A glutamate stands at the head of a leucine-rich stretch of helix in the target, a putative two-component system response regulator from Frankiaceae. The sequence shown may be just one domain of that protein.

Target: MDADTVGLGRDDAVAPARGSSGTARSPDSPRRVVVVDDADGVRELLCLLLSTEPDFVVVGAAANGAEAIDEVVRTAPDLVLLDLAMPVLDGLGALPRIRRVAPYATVVIFTGFSEDALLDRVLALGADALLEKGLATGPLVDQLRRLCAARAPAAESP

Starting minibinder, 92 residues: SLSDEELRERLRKIIDRFMRYLIRAEEAGKDEDFDLPEEVVVRHLIRAKARGDLDGIVDFVRELVEKYKDHPEIYREFLDELEEFVEEARRQ

Modelled complex:
């Protein structure tokens, strides 16, 4: 609730539990994932894929950018896998808001089209990476692990 | 029989084939009759997630075999792998 910084000494304290987005679990806890894709079959298969991995748990799913923002606020995930071409609010529109509500989460764009200009754009808007939907599922999961590990640096232990 | 990790690896291959199929069908824009039945997928994802075990995954694969058995020319190698997965899961 209120972390206070000032009253008690110099620290701050700070930012307790800032390492992982929204959970005070140890680094051994599975990574909590929100999957966002407007294609129902792709979204459900991504959820199933990640559920087969012991180091991931899917905590939410969304079919558009507005739902994605709501799910990210609700679940405070460690990883958001975000499609760009969606109705209502597309991934480029949602991305800055997702980064604002989840400043510590790993945010990965997962798209059917990739070009160099798109990568620069999504990084500038707050993504950590862009991965192509044509990537096979084993390499996909391996990349997601690497990206999460790179972002979860000196998080405090519980 | 197969260990849990070996069953997970086979399941990843199955998921990979469906994922690539769905992505290719969408990119092609063609009217292909390869949609994964949403009811079946959602039901088994809920079961697999809630149980955290292989029974829900086996049920998911069984439903896929039943749903797509009428399209063997498109999924012949995939159906063989699904049937082998179900058979191996039953042997544990």
């Amino acid at each position: 609730m209120d972390a206070d910084t000032v009253g008690l000494g110099r620290d701050d304290a700070v930012a307790p539990a800032r390492g992982s987005s929204g959970t005070a679990r140890s680094p051994d806890s599975p990574r909590r994932v929100v999957v966002v894709d407007d294609a129902d079959g792709v979204r459900e298969l991504l959820c199933l894929l990640l559920s087969t991995e012991p180091d991931f748990v899917v905590v939410g799913a969304a079919a558009n950018g507005a739902e994605a923002i709501d799910e990210v606020v609700r679940t405070a995930p460690d990883l958001v896998l975000l499609d760009l071409a969606m109705p209502v609010l597309d991934g480029l529109g949602a991305l800055p808001r997702i980064r604002r509500v989840a400043p510590y989460a790993t945010v990965v764009i997962f798209t059917g089209f990739s070009e160099d200009a798109l990568l620069d754009r999504v990084l500038a808007l707050g993504a950590d990476a862009l991965l192509e939907k044509g990537l096979a599922t084993g390499p996909l999961v391996d990349q997601l692990r690497r990206l999460c590990a790179a972002r979860a640096p000196a998080a405090e232990s519980p | 029989s197969l260990s849990d990790e070996e069953l997970r690896e086979r399941l990843r291959k199955i998921i990979d084939r469906f994922m690539r199929y769905l992505i290719r069908a969408e990119e092609a824009g063609k009217d292909e009759d390869f949609d994964l039945p949403e009811e079946v997928v959602v039901r088994h994802l809920i079961r697999a997630k809630a149980r955290g075990d292989l029974d829900g995954i086996v049920d998911f694969v069984r439903e896929l075999v039943e749903k797509y058995k009428d399209h063997p020319e498109i999924y012949r190698e995939f159906l063989d792998e699904l049937e082998e997965f179900v058979e191996e899961a039953r042997r544990q």

All structures and effects here come from a structural model, so they are plausible predictions that no experiment has checked. Each mutant is built on, and compared with, the incumbent, the best design so far. Target residues are labelled as such, and all others belong to the binder.

## Position 16

The starting design has no reliable placement, so D16 in helix 1 has no assignable contacts. What does D16L do?

It brings a large predicted gain and becomes the incumbent. L16 rests against target L49, suggesting that this greasy surface accepts a hydrocarbon more readily than a charge.

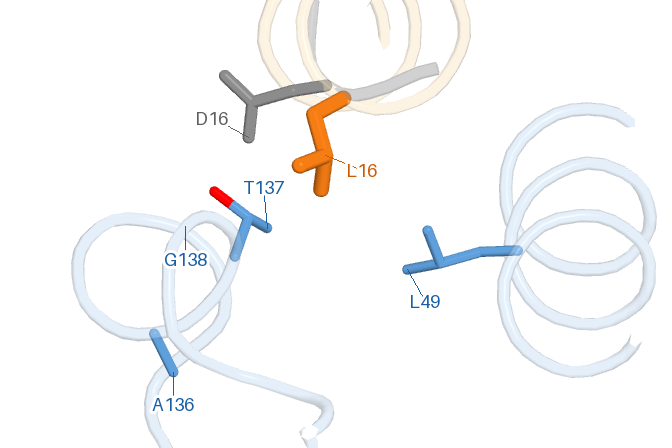
D16L, with the old side chain gray, the new one orange, and target L49, A136, T137 and G138 blue. In every panel, a dashed line is a polar contact in that particular model; the text counts only contacts that most of the models share.

## Positions 8, 35 and 45

R8 in helix 1 hydrogen-bonds to the backbone of target T52, while loop residue D35 and helix 2 residue L45 lack steady partners. How does R8L/D35G/L45A fare?

The modelled interaction gets much stronger, and all three substitutions carry forward. The binder repositions, with L8 against target T52, A45 against target V58, and G35 grazing target D40 and E44. Removing an acid near acids may ease repulsion, and alanine may let helix 2 settle closer, but the credit cannot be divided.

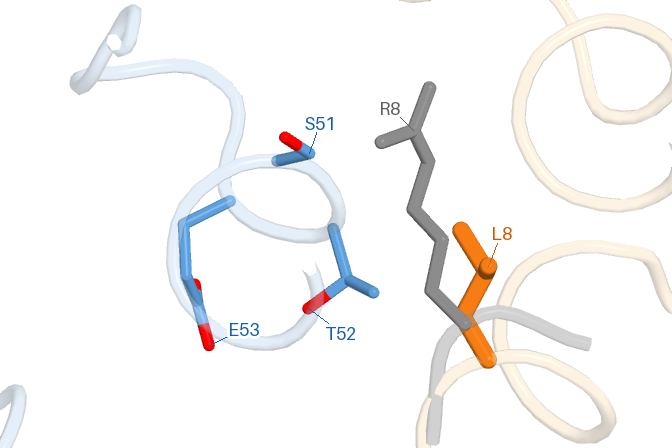
R8L beside target S51, T52 and E53.

## Position 36

In the loop, the backbone of L36 hydrogen-bonds to target E44. What follows from L36E?

The substitution is expected to hurt and is dropped. E36 holds no lasting contact, and nearby D33 loses target A39 and D40. The added charge probably pushes the loop away from this acidic patch.

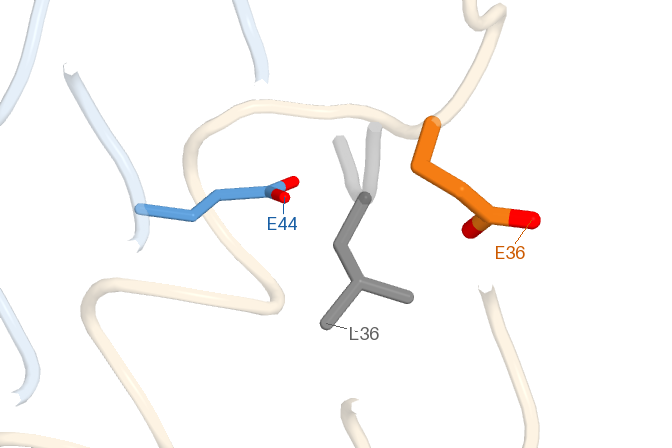
L36E beside target E44.

## Position 33

D33 lies against target A39 and D40 and hydrogen-bonds to the backbone of target D40 and G41, despite the like charge. Does D33E matter?

The prediction is essentially unchanged, so the incumbent stays. E33 gives up those contacts and sits near target D38. New links may compensate: the G35 backbone bonds to target D40, and E38 forms a salt bridge with target R43.

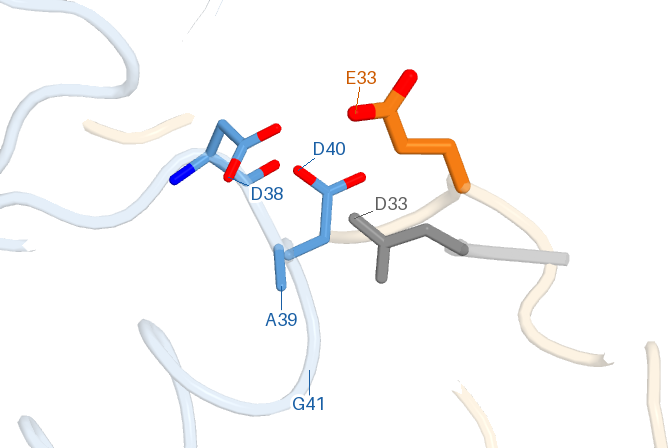
D33E with target D38, A39, D40 and G41.

## Positions 33, 35 and 36

D33, G35 and L36 run alongside target D40 and E44. What happens with D33E/G35D/L36E?

The calculation strongly disfavors it. E33 disengages, while D35 and E36 only brush target D40. Two extra negative charges facing an acidic surface are the likely cause.

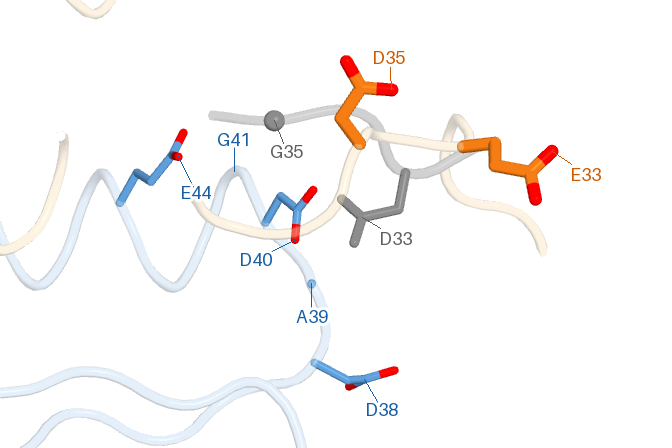
D33E/G35D near target D38, D40 and E44.

## Positions 12, 57 and 67

R12 in helix 1 touches target L49, hydrogen-bonds to target T52 and pairs with target E53. In helix 3, I57 meets target S51 and T52, and K67 grazes target E44. How does R12K/I57N/K67R compare?

It is a predicted loss. K12 keeps the salt bridge but not the hydrogen bonds, N57 bonds to target S51, and R67 finds no steady partner. Lysine may be a poor replacement for arginine's branched hydrogen-bonding group, though its effect is not isolated.

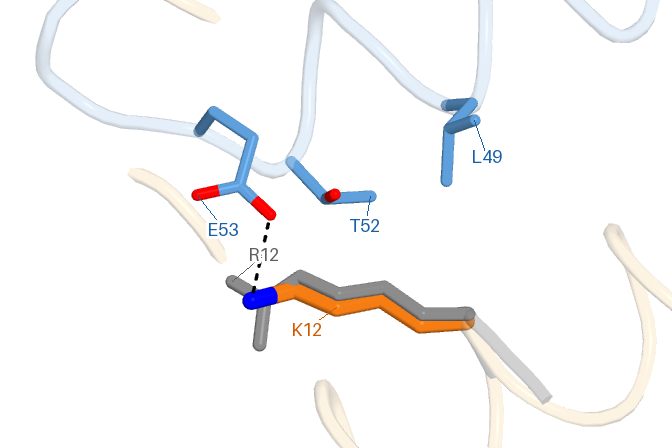
R12K with target L49, T52 and E53.

## Positions 22, 33 and 35

L22 in helix 1 touches target G41, D33 bonds to the adjoining target backbone, and G35 skims target D40 and E44. What about L22F/D33F/G35E?

The modelled interaction gets much weaker. F22 meets target L45 and F33 meets target D40, but F18 loses target L45 and M19 loses target V42. The rings may disturb their neighbours' packing, while E35 returns an acid to the vicinity of target D40.

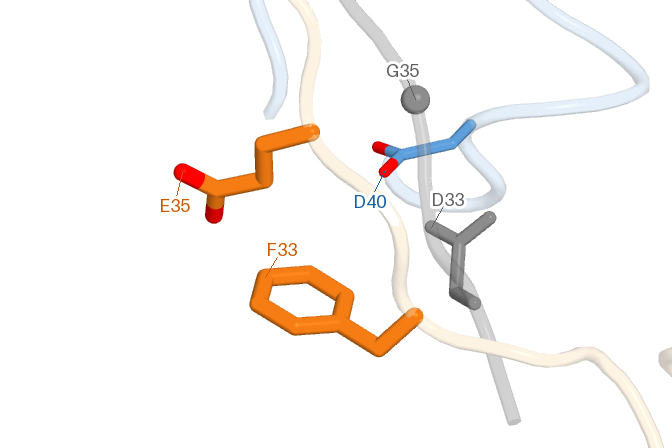
D33F/G35E near target D40, with the old binder laid onto the new pose.

## Positions 33, 36 and 60

F60 in helix 3 sits against target C47, L48 and S51, while D33 and L36 supply the loop's hydrogen bonds. Where does D33E/L36P/F60Y rank?

It is disfavored by the calculation. The binder moves, E33 detaches, P36 only grazes target D40, and Y60 retains just target L48. Proline lacks a backbone NH to donate, which may add to the cost of the lost packing.

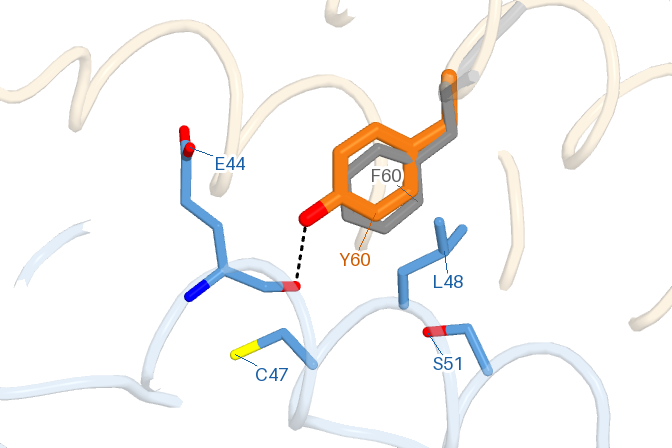
F60Y among target E44, C47, L48 and S51.

## Positions 18, 42 and 67

F18 in helix 1 contacts target L45, V42 in helix 2 covers target V59, G60 and A61, and K67 is peripheral. What does F18W/V42G/K67G do?

A large loss is predicted. The pose changes, W18 scarcely reaches target L45, and neither glycine holds a contact. Glycine removes packing surface and tends to destabilize helices, and either effect could contribute.

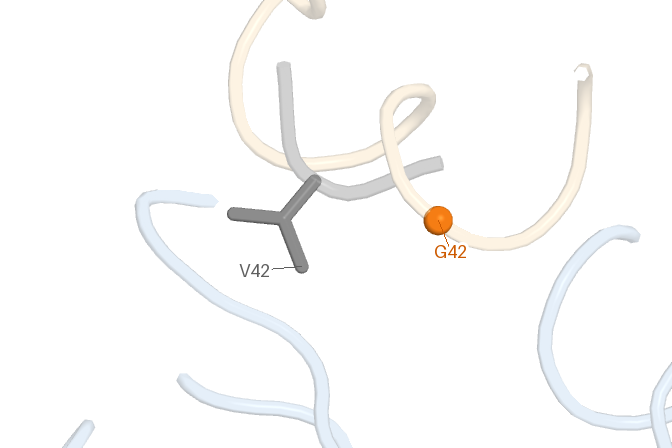
V42G, with the old binder laid onto the new pose and no target residue near enough to draw.

## Positions 18, 38 and 60

E38 in helix 2 lies along target R43, A61 and A62 and bonds to the backbone of target A63, near target E67. F18 and F60 touch the leucine-rich helix. How does F18M/E38I/F60I fare?

The combination is expected to hurt. M18 keeps target L45, I38 packs but loses the hydrogen bond, and I60 reaches only target L48. These losses apparently outweigh any relief from repulsion by target E67.

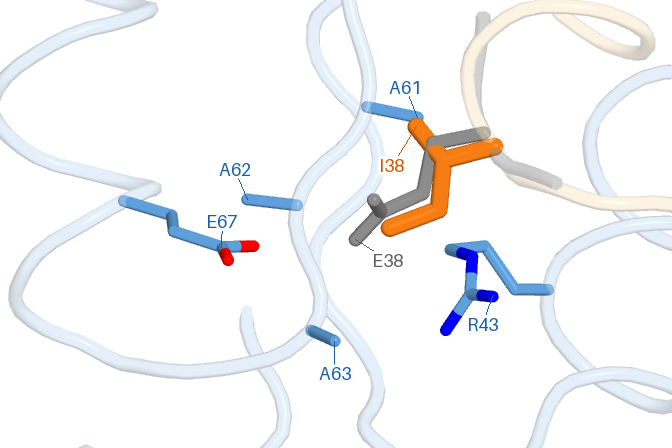
E38I with target R43, A61, A62, A63 and E67.

## Position 16 again

In the incumbent's pose, L16 leans on target T137. What comes of L16I?

The calculation rates the two about equally, and leucine stays. I16 touches target L49, T137 and G138, so broader contact need not bring an advantage. Either aliphatic shape seems to serve.

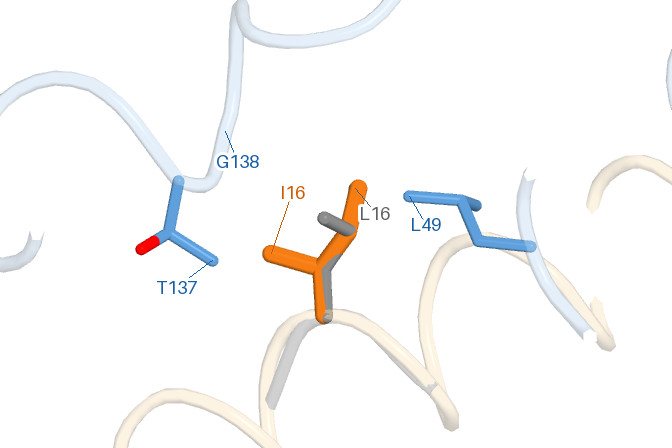
L16I beside target L49, T137 and G138.

## Positions 19, 57 and 67

M19 in helix 1 nestles among target V42, L45 and L46, I57 meets target S51 and T52, and K67 brushes target E44. What is expected of M19D/I57W/K67E?

It is expected to hurt greatly, and no reliable binding arrangement emerges. Burying aspartate among hydrophobic residues is a plausible cause, but tryptophan's bulk or an acid near target E44 could share the blame.

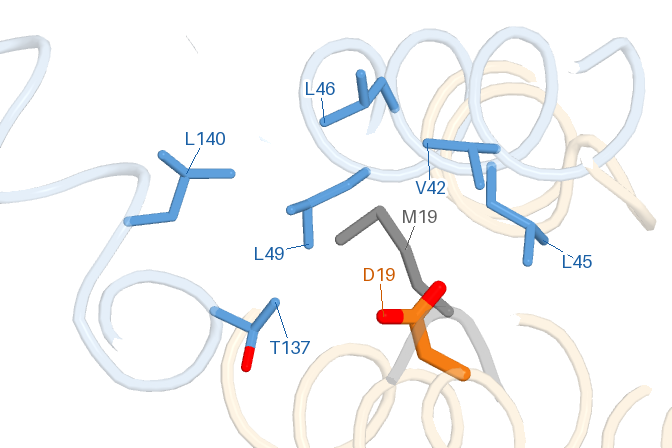
M19D laid onto the earlier pose, near target V42, L45 and L46.

## Positions 12, 38 and 67

R12 bonds to target T52 and E53, E38 bonds to the backbone of target A63, and K67 just reaches target E44. What does R12L/E38Y/K67H bring?

The result is a large predicted loss. The mutant cannot be placed with confidence, leaving no contacts to inspect. Leucine cannot reproduce arginine's polar bonds, which may be part of the explanation.

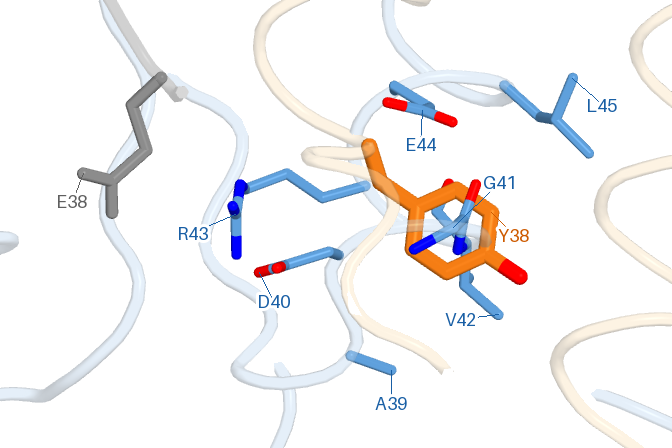
E38Y laid onto the earlier pose, with target residues A39 through L45.

## Positions 33, 36 and 60 again

D33 and L36 tie the loop to target D40, G41 and E44, and F60 covers target C47, L48 and S51. How does D33E/L36F/F60M compare?

The modelled interaction weakens. F36 finds target D40 and G41, but E33 loses touch and M60 misses target C47. Since D33E alone is neutral, the other substitutions, or the combination, probably account for the decline.

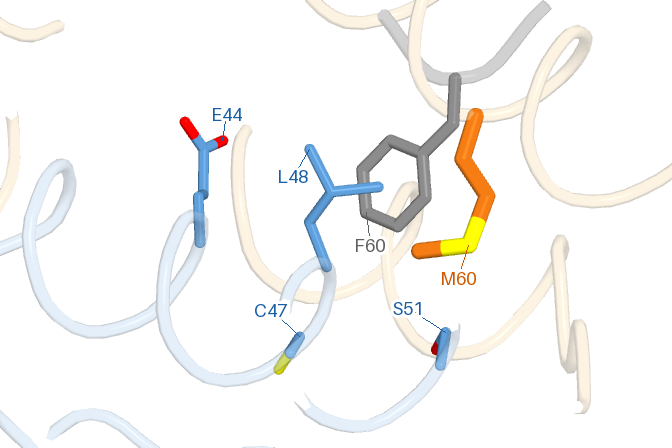
F60M among target E44, C47, L48 and S51.

## Positions 19, 54 and 68

M19 contacts target V42, L45 and L46. In helix 3, L54 has no regular partner and Y68 hydrogen-bonds to target E44. What happens with M19F/L54V/Y68F?

The calculation disfavors this mutant. F19 keeps the same partners, V54 stays clear of the target, and F68 hardly meets target E44. The missing hydroxyl is a reasonable suspect, although the other changes could alter the fit.

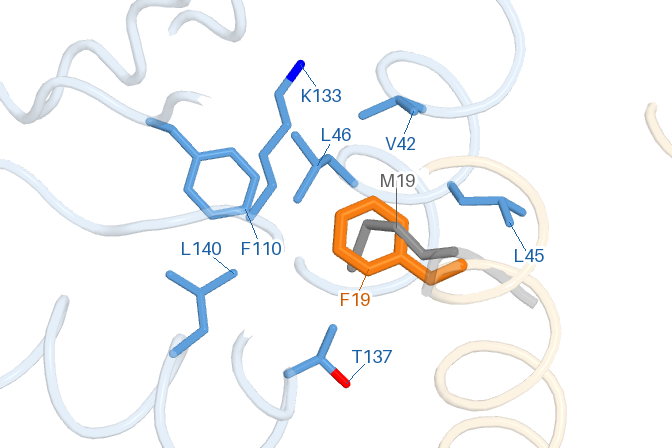
M19F with target V42, L45, L46 and their neighbours.

## Position 60

F60 spans target C47, L48 and S51. What does F60Y do by itself?

It gives a predicted loss. Y60 gains a hydrogen bond to target E44 but keeps only target L48 from its former packing. Every replacement tried here loses target C47, suggesting that phenylalanine's fit is worth more than the new bond.

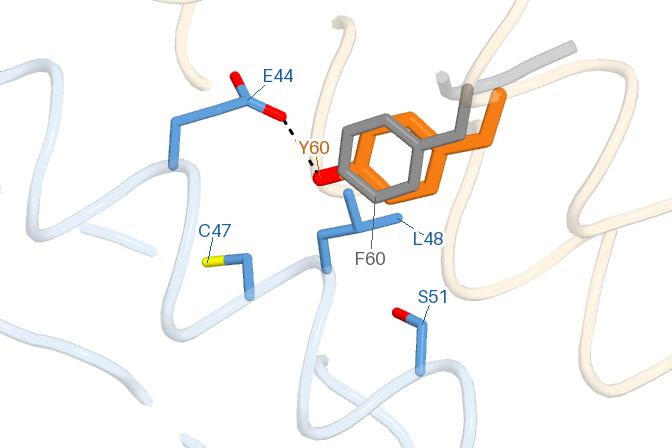
F60Y beside target E44, C47, L48 and S51.

## Position 23

I23 in helix 1 rests against target K133. How does I23E fare?

The modelled interaction gets weaker. E23 forms a salt bridge with target K133 and touches target G112, while D33 loses target A39 and D40. The ion pair may not repay the cost of stripping water from its charges.

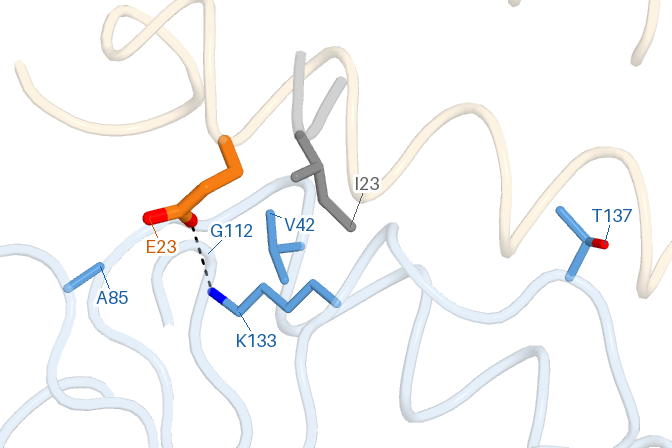
I23E with target G112, K133 and their neighbours.

## What the target wants

The best design overall is R8L/D16L/D35G/L45A, a large predicted gain over the start with a confidently modelled interface.

Its sequence: SLSDEELLERLRKIILRFMRYLIRAEEAGKDEDFGLPEEVVVRHAIRAKARGDLDGIVDFVRELVEKYKDHPEIYREFLDELEEFVEEARRQ

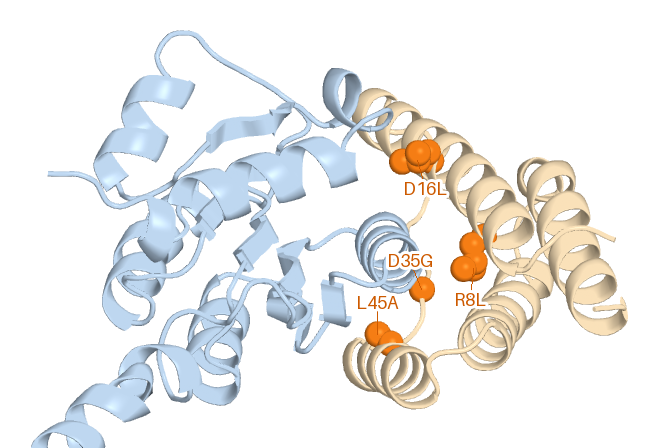
The final complex, with the target pale blue, the binder pale orange, and side chains that differ from the start as orange spheres.

The predictions favor a hydrophobic face against target V42 and L45 through L49, supplied by I15, F18, M19, F60 and V61. Single substitutions give the clearest evidence, supporting leucine or isoleucine at 16, phenylalanine over tyrosine at 60, and nonpolar residues over glutamate at 23 and 36.

Combined substitutions more tentatively support L8, G35, V42 and A45, along with a polar rim: R12 to target T52 and E53, E38 to the backbone of target A63, and Y68 to target E44. Position 33 accepts either acid on its own.

The calculation disfavors extra loop acids near target D40 and E44, charges against the hydrophobic patch, and trading established packing for a new hydrogen bond.